Biochemist: The target is a MOSC domain-containing protein from Dermatophilaceae, and the binder is a 63-residue minibinder.

Target sequence: MSEQAQGPVVVTVAIYPTKGEAGQTLDAADIEAQGLAGDRRKKRPVHLVGAGETPETTRANLFLDLTDDQLGALLEHTVRVGDAALFISERPTGCPGVYAVVAESGRVAVGDHLTILPGSPA

Starting binder sequence: DDNKNYEYKYAVHEFEPGRYIVLVVRKNKKIPDSAPEVAFLFKNIKSKKDAELLVKILKKLLQ

Computed backbone of the complex, before any changes:
């Protein structure tokens, strides 16, 4: 594990402004309390997926270079991605990845790393 | 009343040195497939002890 101080990397950032229509990949996005700027409003504001997914296979927001199992191991942790913090809140029932709520607003970019914030769920 | 319909999760995180976040996430357990939501978010707490005290107070208030 050569770069143990660095976490998984964000490979793709995507938004889907209109339900049912093709999304847009972005170099960077602002993550706000209700989700990524420009994304349609959703009850689950941020959807993260691991390796093997694309915006065409799963309409997720953050695509990371880790396995789905590794991503699922982040449940109930808060992660830092770029300048944002995301609480990993649940597994979707019909698609891969995890949903998150926003704990700290901030900008996320392709190439940013995901790290687990120190602390514990109570 | 409202609190018995919800499951609450409490977290204390150090976002950066000397800055603690208290996060409370709730989910309506009476509604299948309900989305979790942020119930409380406090972002500029200077000590872990103060953050943990805040969590203790919130647990008493909500449960």
């Amino acid at each position: 594990m050569s770069e143990q101080a660095q976490g998984p990397v964000v490979v793709t950032v995507a938004i889907y402004p209109t339900k049912g229509e093709a999304g847009q990949t972005l170099d960077a996005a602002d993550i706000e309390a209700q989700g990524l700027a420009g994304d349609r409003r959703k009850k689950r504001p941020v959807h993260l997926v691991g390796a093997g997914e694309t915006p065409e296979t799963t309409r997720a927001n953050l695509f990371l270079d880790l396995t789905d199992d590794q991503l699922g191991a982040l449940l109930e942790h808060t992660v830092r991605v770029g300048d944002a913090a995301l609480f990993i809140s649940e597994r979707p029932t019909g698609c891969p990845g995890v949903y998150a709520v926003v704990a700290e607003s901030g900008r996320v970019a392709v190439g940013d790393h995901l790290t687990i914030l120190p602390g514990s769920p109570a | 009343d409202d609190n018995k319909n919800y499951e609450y999760k409490y977290a204390v995180h150090e976002f950066e040195p000397g800055r603690y976040i208290v996060l409370v996430v709730r989910k309506n357990k009476k509604i299948p497939d309900s989305a979790p939501e942020v119930a409380f978010l406090f972002k500029n707490i200077k000590s872990k002890k103060d953050a943990e005290l805040l969590v203790k107070i919130l647990k008493k208030l909500l449960q």

What is the site like?

Structural biologist: It is mostly strands, with flanking loops. The binder's first strand pairs with the target's tail through backbone hydrogen bonds to Pro118, Ser120 and Ala122. Its second and third strands cover target Phe87, Val101 and Ala103, while a loop reaches target Lys43 and Arg44. All structures and shifts in binding here are predictions rather than measurements.

Biochemist: How does p.Asp33Glu + p.Ala35Glu fare?

Structural biologist: It is predicted to impair binding severely. In the starting binder's loop, Asp33 forms a salt bridge and a backbone hydrogen bond with target Arg44, and Ala35 rests against target Lys43 and Arg44. The variant cannot be placed reliably. Glutamates complement those charges, so their length may be the difficulty.

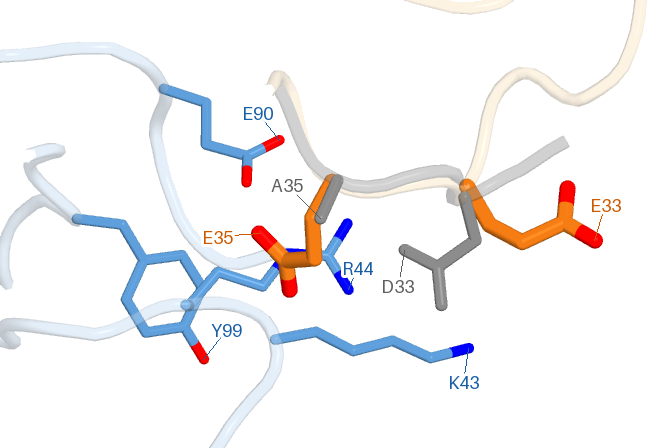
Binder p.Asp33Glu + p.Ala35Glu is overlaid on the earlier pose, with old side chains gray, new ones orange and target Lys43, Arg44 and Glu90 blue. The close-ups each come from a single predicted structure, whose polar contacts are dashed; some don't hold up in repeat predictions, and the text doesn't count them.

Biochemist: What about p.Tyr10Phe + p.Ala35Tyr?

Structural biologist: Predicted binding is greatly reduced, and the pose is uncertain. Binder Tyr10 pairs with target Ala122 through its backbone, which phenylalanine could also do. I therefore suspect the bulky ring replacing Ala35, although neither change is isolated.

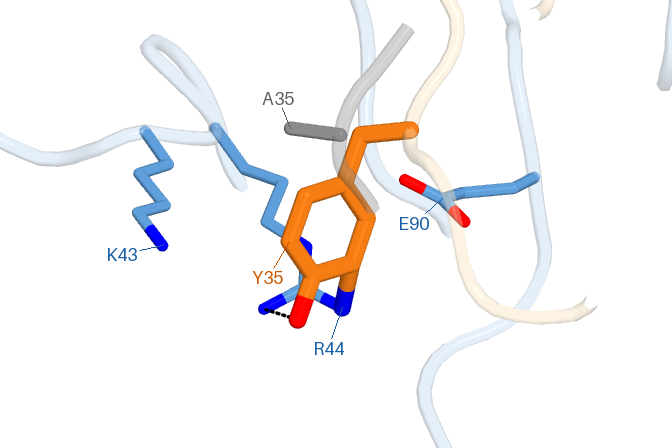
Binder p.Ala35Tyr is shown with target Lys43, Arg44 and Glu90.

Biochemist: And p.Ala11Leu + p.Phe15Thr, in the first strand?

Structural biologist: Predicted binding is essentially unchanged. Binder Ala11 only grazes the target's tail, whereas Leu11 reaches target Phe87. Binder Phe15 lies against target Arg80, Ala85, Glu104 and Leu117; Thr15 keeps the Glu104 contact and makes a backbone hydrogen bond with Arg80. Gains may offset losses, which include binder Arg19's salt bridge to target Glu104. The start remains the running best.

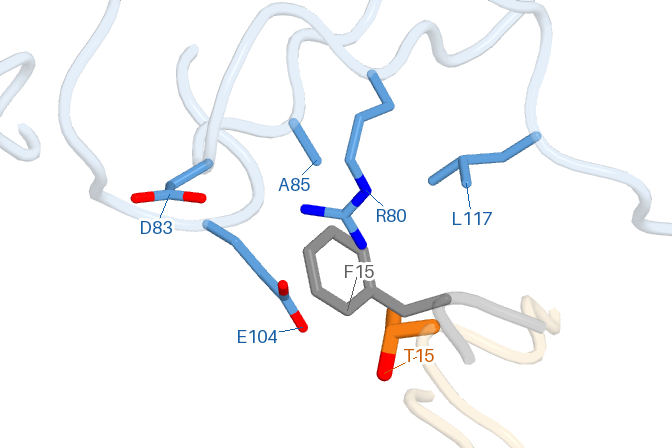
Binder p.Phe15Thr is shown with target Arg80, Ala85, Glu104 and Leu117.

Biochemist: What does p.Val25Met + p.Pro36Arg do?

Structural biologist: It underperforms badly in silico, with no dependable pose. Binder Val25, in the second strand, touches target Phe87, and loop residue Pro36 meets target Ser89 and Glu90. Losing proline's rigidity might loosen the loop, or methionine might fit poorly.

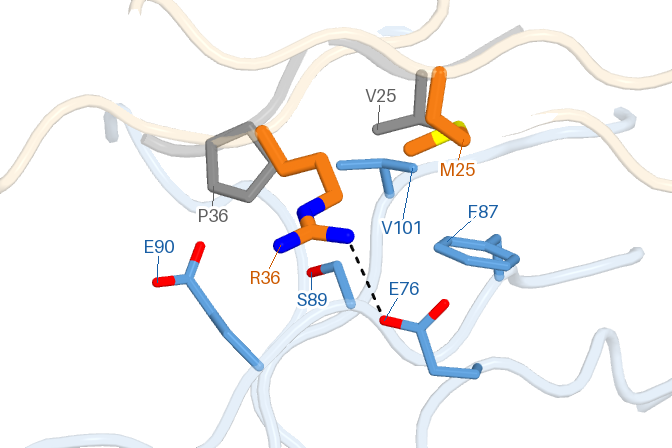
Binder p.Val25Met + p.Pro36Arg appears with target Phe87, Ser89 and Glu90.

Biochemist: And the neighbouring pair p.Ala35Gln + p.Pro36Glu?

Structural biologist: That is computed to be highly unfavorable. The new contacts are uncertain, but two compact loop residues become long and polar. Glutamine may crowd target Lys43 and Arg44, while glutamate may repel target Glu90.

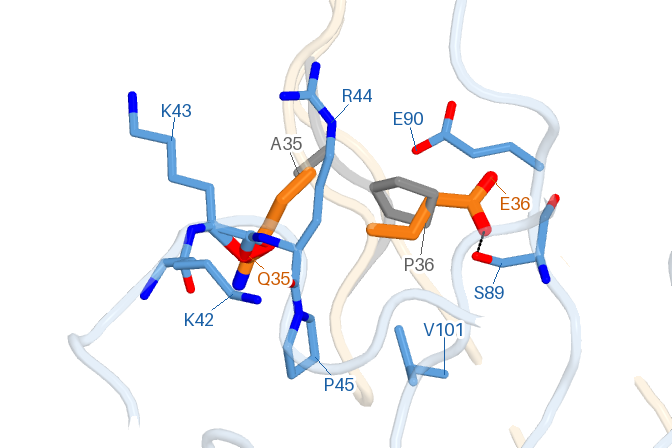
Binder p.Ala35Gln + p.Pro36Glu appears with target Lys43, Arg44, Ser89 and Glu90.

Biochemist: What happens with p.Lys9Arg + p.Ser34Asp?

Structural biologist: It is predicted to weaken binding sharply. Binder Lys9 forms a salt bridge with target Glu76, and binder Ser34 has a backbone hydrogen bond with target Arg44. Both could survive in principle, yet no trustworthy pose emerges. The contacts don't explain this loss.

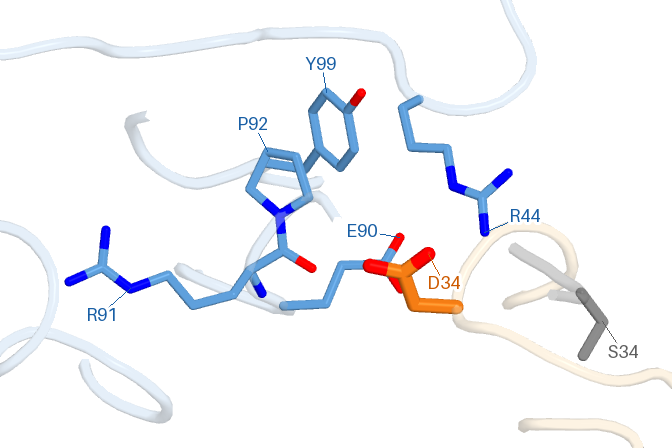
Binder p.Ser34Asp is overlaid on the earlier pose with target Arg44, Glu90 and Arg91.

Biochemist: How about p.Tyr10Glu + p.Ala35Ile?

Structural biologist: Predicted binding is reduced, and the placement is unresolved. Glutamate favors strands less than tyrosine, possibly disturbing the pairing with target Ala122. Branched isoleucine may also be too large beside target Lys43 and Arg44.

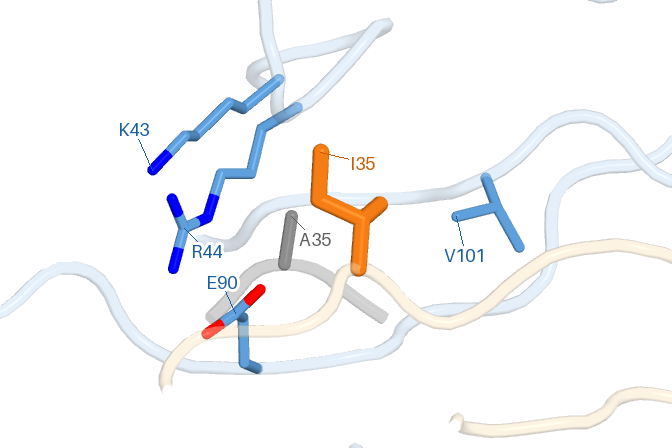
Binder p.Ala35Ile is drawn with target Lys43, Arg44, Glu90 and Val101.

Biochemist: And p.Val25Glu + p.Ala35Val?

Structural biologist: This variant underperforms heavily in silico and has no reliable pose. In the old arrangement, it would put a charge against hydrophobic target Phe87 and extra bulk against target Lys43 and Arg44. Either could be costly.

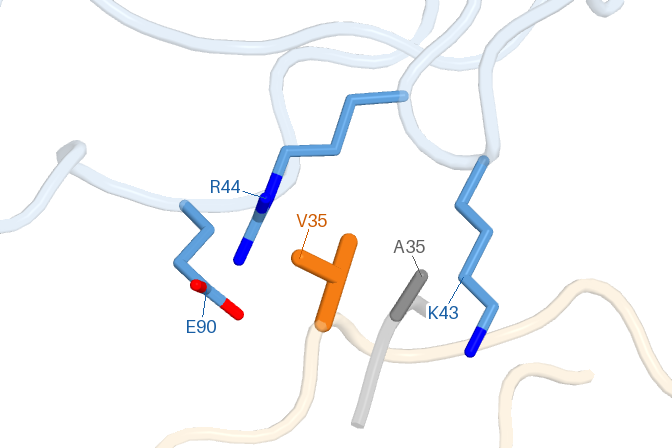
Binder p.Ala35Val is drawn with target Lys43, Arg44 and Glu90.

Biochemist: What comes of p.Phe15Trp + p.Ile21Lys?

Structural biologist: Predicted binding stays about level, so neither change is kept. Binder Trp15 retains phenylalanine's contacts and extends to target Asp83 and Ala84. In the binder's second strand, Lys21 forms a salt bridge with target Glu104, which isoleucine only brushed. However, binder Arg19 loses its own bridge there, and binder His13 its hydrogen bond to target Thr78, suggesting an even trade.

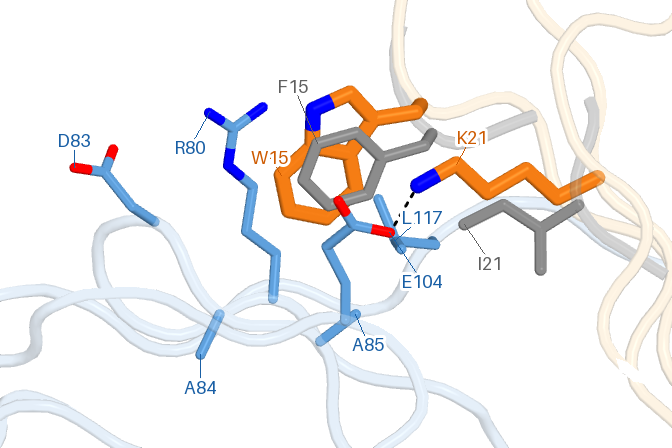
Binder p.Phe15Trp + p.Ile21Lys appears with target Arg80, Asp83, Ala84 and Glu104.

Biochemist: How does p.Tyr10Phe + p.Phe15Leu compare?

Structural biologist: It is predicted to improve binding and becomes the running best. Binder Phe10 keeps the backbone pairing with target Ala122. Leu15 touches target Glu104 and makes a backbone hydrogen bond with target Arg80, while binder His13 exchanges contact with target Leu117 for a hydrogen bond to the Pro118 backbone.

The Thr15 variant has those bonds too without an overall gain, so they aren't the whole explanation, and neither change earns sole credit. Phe10's acceptance here does point toward Tyr35 as the problem in their shared variant.

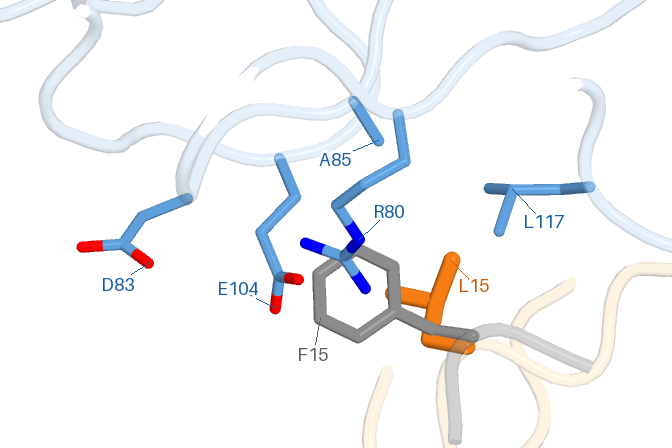
Binder p.Phe15Leu is shown with target Arg80, Ala85, Glu104 and Leu117.

Biochemist: On that background, what about p.Ser34Gln + p.Lys59Val?

Structural biologist: Predicted binding is much reduced, leaving the pose in doubt. Lys59, in the binder's helix, touches target Ala122 and hydrogen-bonds to its backbone, a bond valine's side chain cannot make. Glutamine may separately disturb the loop at target Arg44.

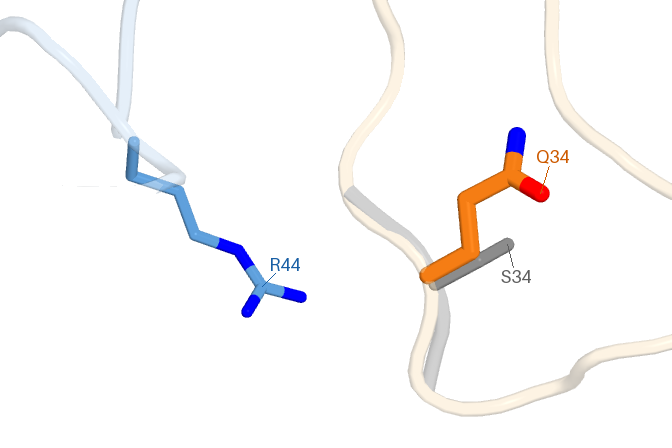
Binder p.Ser34Gln is shown with target Arg44.

Biochemist: And p.Arg19Asn + p.Ser34Arg?

Structural biologist: It is computed to be unfavorable, with no settled placement. Replacing binder Arg19 removes a like charge near target Arg80, but also the salt bridge to target Glu104. The loop's new arginine might be repelled by target Arg44.

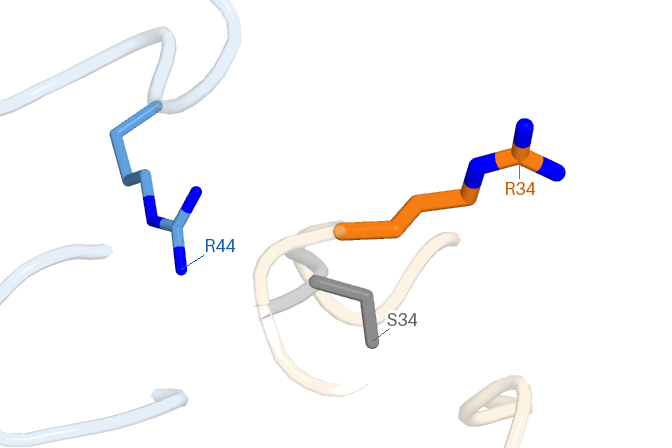
Binder p.Ser34Arg is drawn with target Arg44.

Biochemist: What does p.Lys9Asn + p.Leu41Met give?

Structural biologist: The pair is predicted to weaken binding greatly. Neutral asparagine cannot preserve binder Lys9's salt bridge to target Glu76, and flexible methionine may sit less well than leucine, in the third strand, against target Ala103. Without a credible pose, both explanations are tentative.

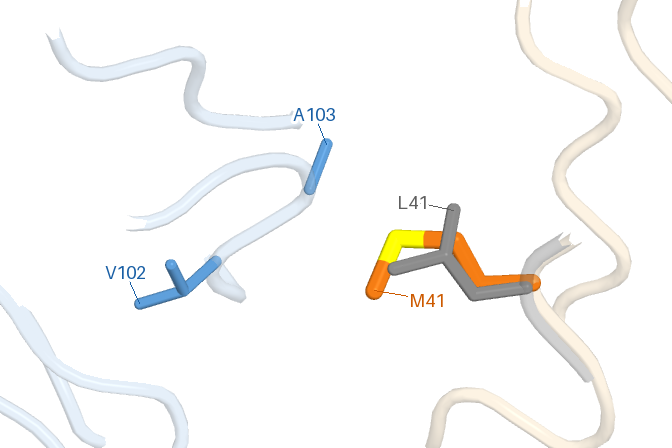
Binder p.Leu41Met appears with target Val102 and Ala103.

Biochemist: How about p.Val25Tyr + p.Ser34Gln?

Structural biologist: It underperforms the running best in silico, and its contacts cannot be assigned. Tyrosine may crowd target Phe87. Both variants with binder Gln34 lose ground, which casts suspicion on glutamine beside target Arg44 without isolating it.

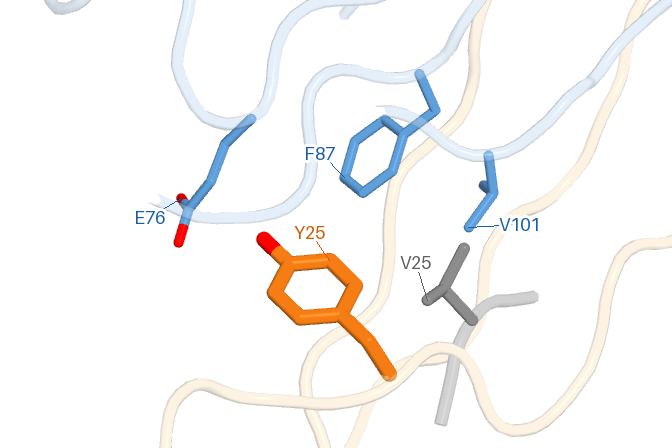
Binder p.Val25Tyr appears with target Glu76, Phe87 and Val101.

Biochemist: And p.His13Tyr + p.Tyr20Trp?

Structural biologist: Predicted binding is improved, and both changes join the running best. Binder Tyr13 gives up histidine's hydrogen bonds to target Thr78 and Pro118 and lies against Thr78 and Leu117. Binder Trp20 skims target Pro118 and Gly119, whereas tyrosine had no persistent contact. Binder Ala11 now meets target Phe87, and binder Glu14 engages target Pro118 through packing and backbone pairing. A better-seated first strand may outweigh the loss of binder Arg19's salt bridge.

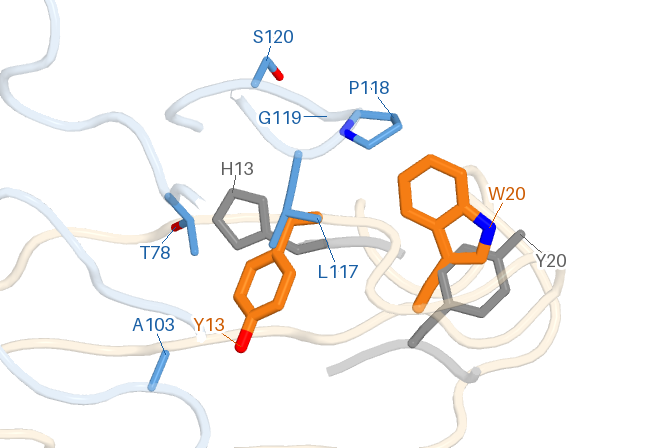
Binder p.His13Tyr + p.Tyr20Trp is shown with target Thr78, Leu117, Pro118 and Gly119.

Biochemist: What happens with p.Tyr13His + p.Pro17Ser?

Structural biologist: It is computed to be strongly unfavorable, and the pose becomes unreliable. It removes the tyrosine lying against target Thr78 and Leu117, but earlier designs accommodate histidine. Binder Pro17 has no lasting target contact, so any contribution from it may come through the shape of its loop.

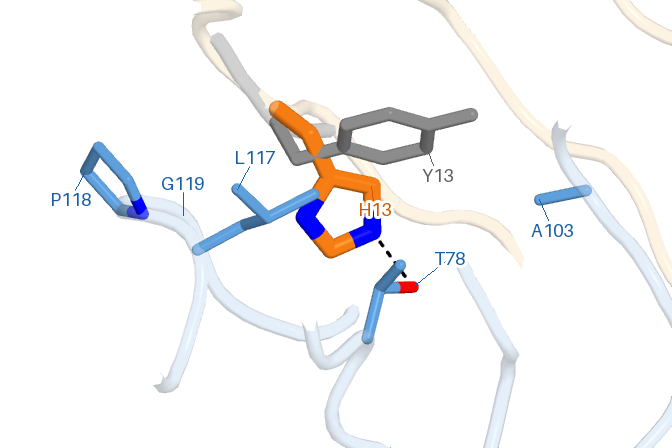
Binder p.Tyr13His is drawn with target Thr78, Leu117 and Pro118.

Biochemist: And p.Tyr13Ala?

Structural biologist: It is predicted to strengthen binding greatly and becomes the running best. Here the credit belongs to one change. Binder Ala13 still touches target Thr78 but no longer Leu117, and target Glu104 switches its salt bridge from binder Lys43 to binder Arg19. Those contacts hardly explain so large a gain. Perhaps a methyl group lets the strand settle more comfortably than either ring does.

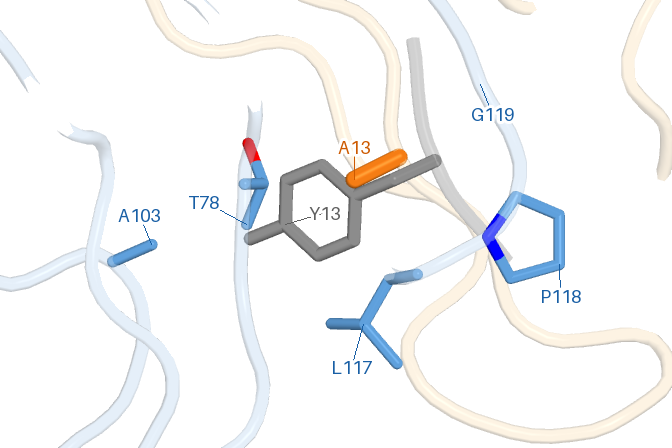
Binder p.Tyr13Ala is drawn with target Thr78, Leu117 and Pro118.

Biochemist: What about p.Ala11Ser + p.Lys49Glu?

Structural biologist: Predicted binding is about the same, so the running best stands. Binder Ser11, still small, keeps alanine's contact with target Phe87. Helix position 49 makes no consistent target contact with either charge. Added packing by binder Val12 and Trp20 along the target's tail brings no evident advantage.

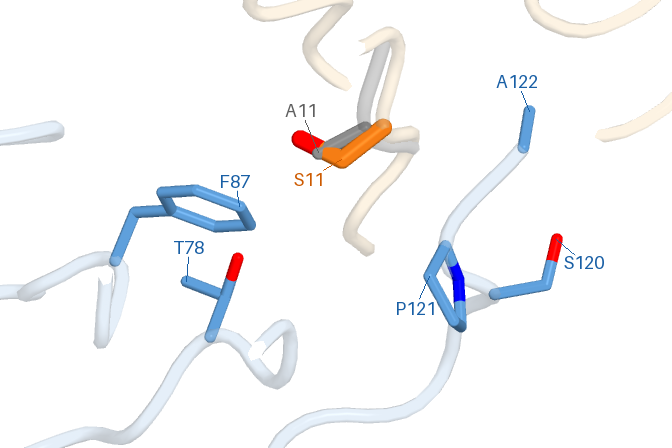
Binder p.Ala11Ser appears with target Thr78, Phe87 and Ser120.

Biochemist: How does p.Glu16Gly + p.Val25Leu fare?

Structural biologist: It is computed to be roughly neutral and is not kept. Binder position 16 has no sustained target contact before or after. Binder Leu25 retains target Phe87 and adds Val101, but binder Lys27 loses its salt bridge to target Glu90. Leucine therefore seems tolerated. Methionine, glutamate and tyrosine here each come with a loop change, so their own effects remain unknown.

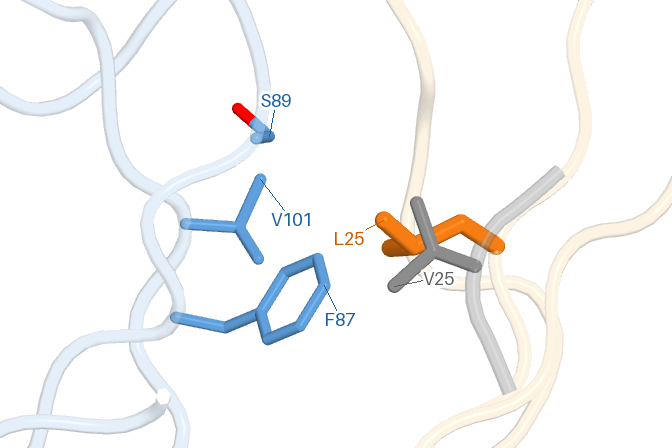
Binder p.Val25Leu appears with target Phe87, Ser89 and Val101.

Biochemist: Which design is best overall?

Structural biologist: The one carrying p.Tyr10Phe + p.His13Ala + p.Phe15Leu + p.Tyr20Trp relative to the start. It far outperforms the starting binder in silico, with a confidently predicted interface.

Final binder sequence: DDNKNYEYKFAVAELEPGRWIVLVVRKNKKIPDSAPEVAFLFKNIKSKKDAELLVKILKKLLQ

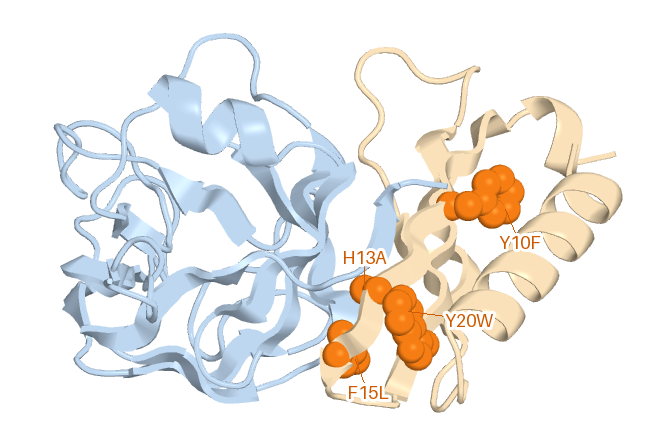
The whole final complex shows the target in pale blue and the binder in pale orange, with side chains that differ from the start as orange spheres.

Biochemist: What does this target want from a binder?

Structural biologist: The predictions favor a strand that pairs with the target's tail, joining the backbones of binder Phe10, Val12 and Glu14 to target Ala122, Ser120 and Pro118. The clearest side-chain preference is for small alanine over tyrosine at binder position 13, facing target Thr78. Hydrophobic Phe10, Leu15 and Trp20 are supported only as parts of paired changes.

Beside that strand, the favored binder uses aliphatic Ala11, Leu23 and Val25 to cover target Phe87, and Val38 to cover target Val101. Its basic Lys9, Arg19 and Lys27 pair with target Glu76, Glu104 and Glu90, respectively.

The predictions also favor preserving the binder's loop: acidic Asp33 and small Ser34 and Ala35 at target Arg44, then rigid Pro36 at target Ser89 and Glu90. Every variant that alters this loop has reduced predicted binding, although each carries two changes. They argue against larger side chains there, and against assuming that extra contacts elsewhere make a better design.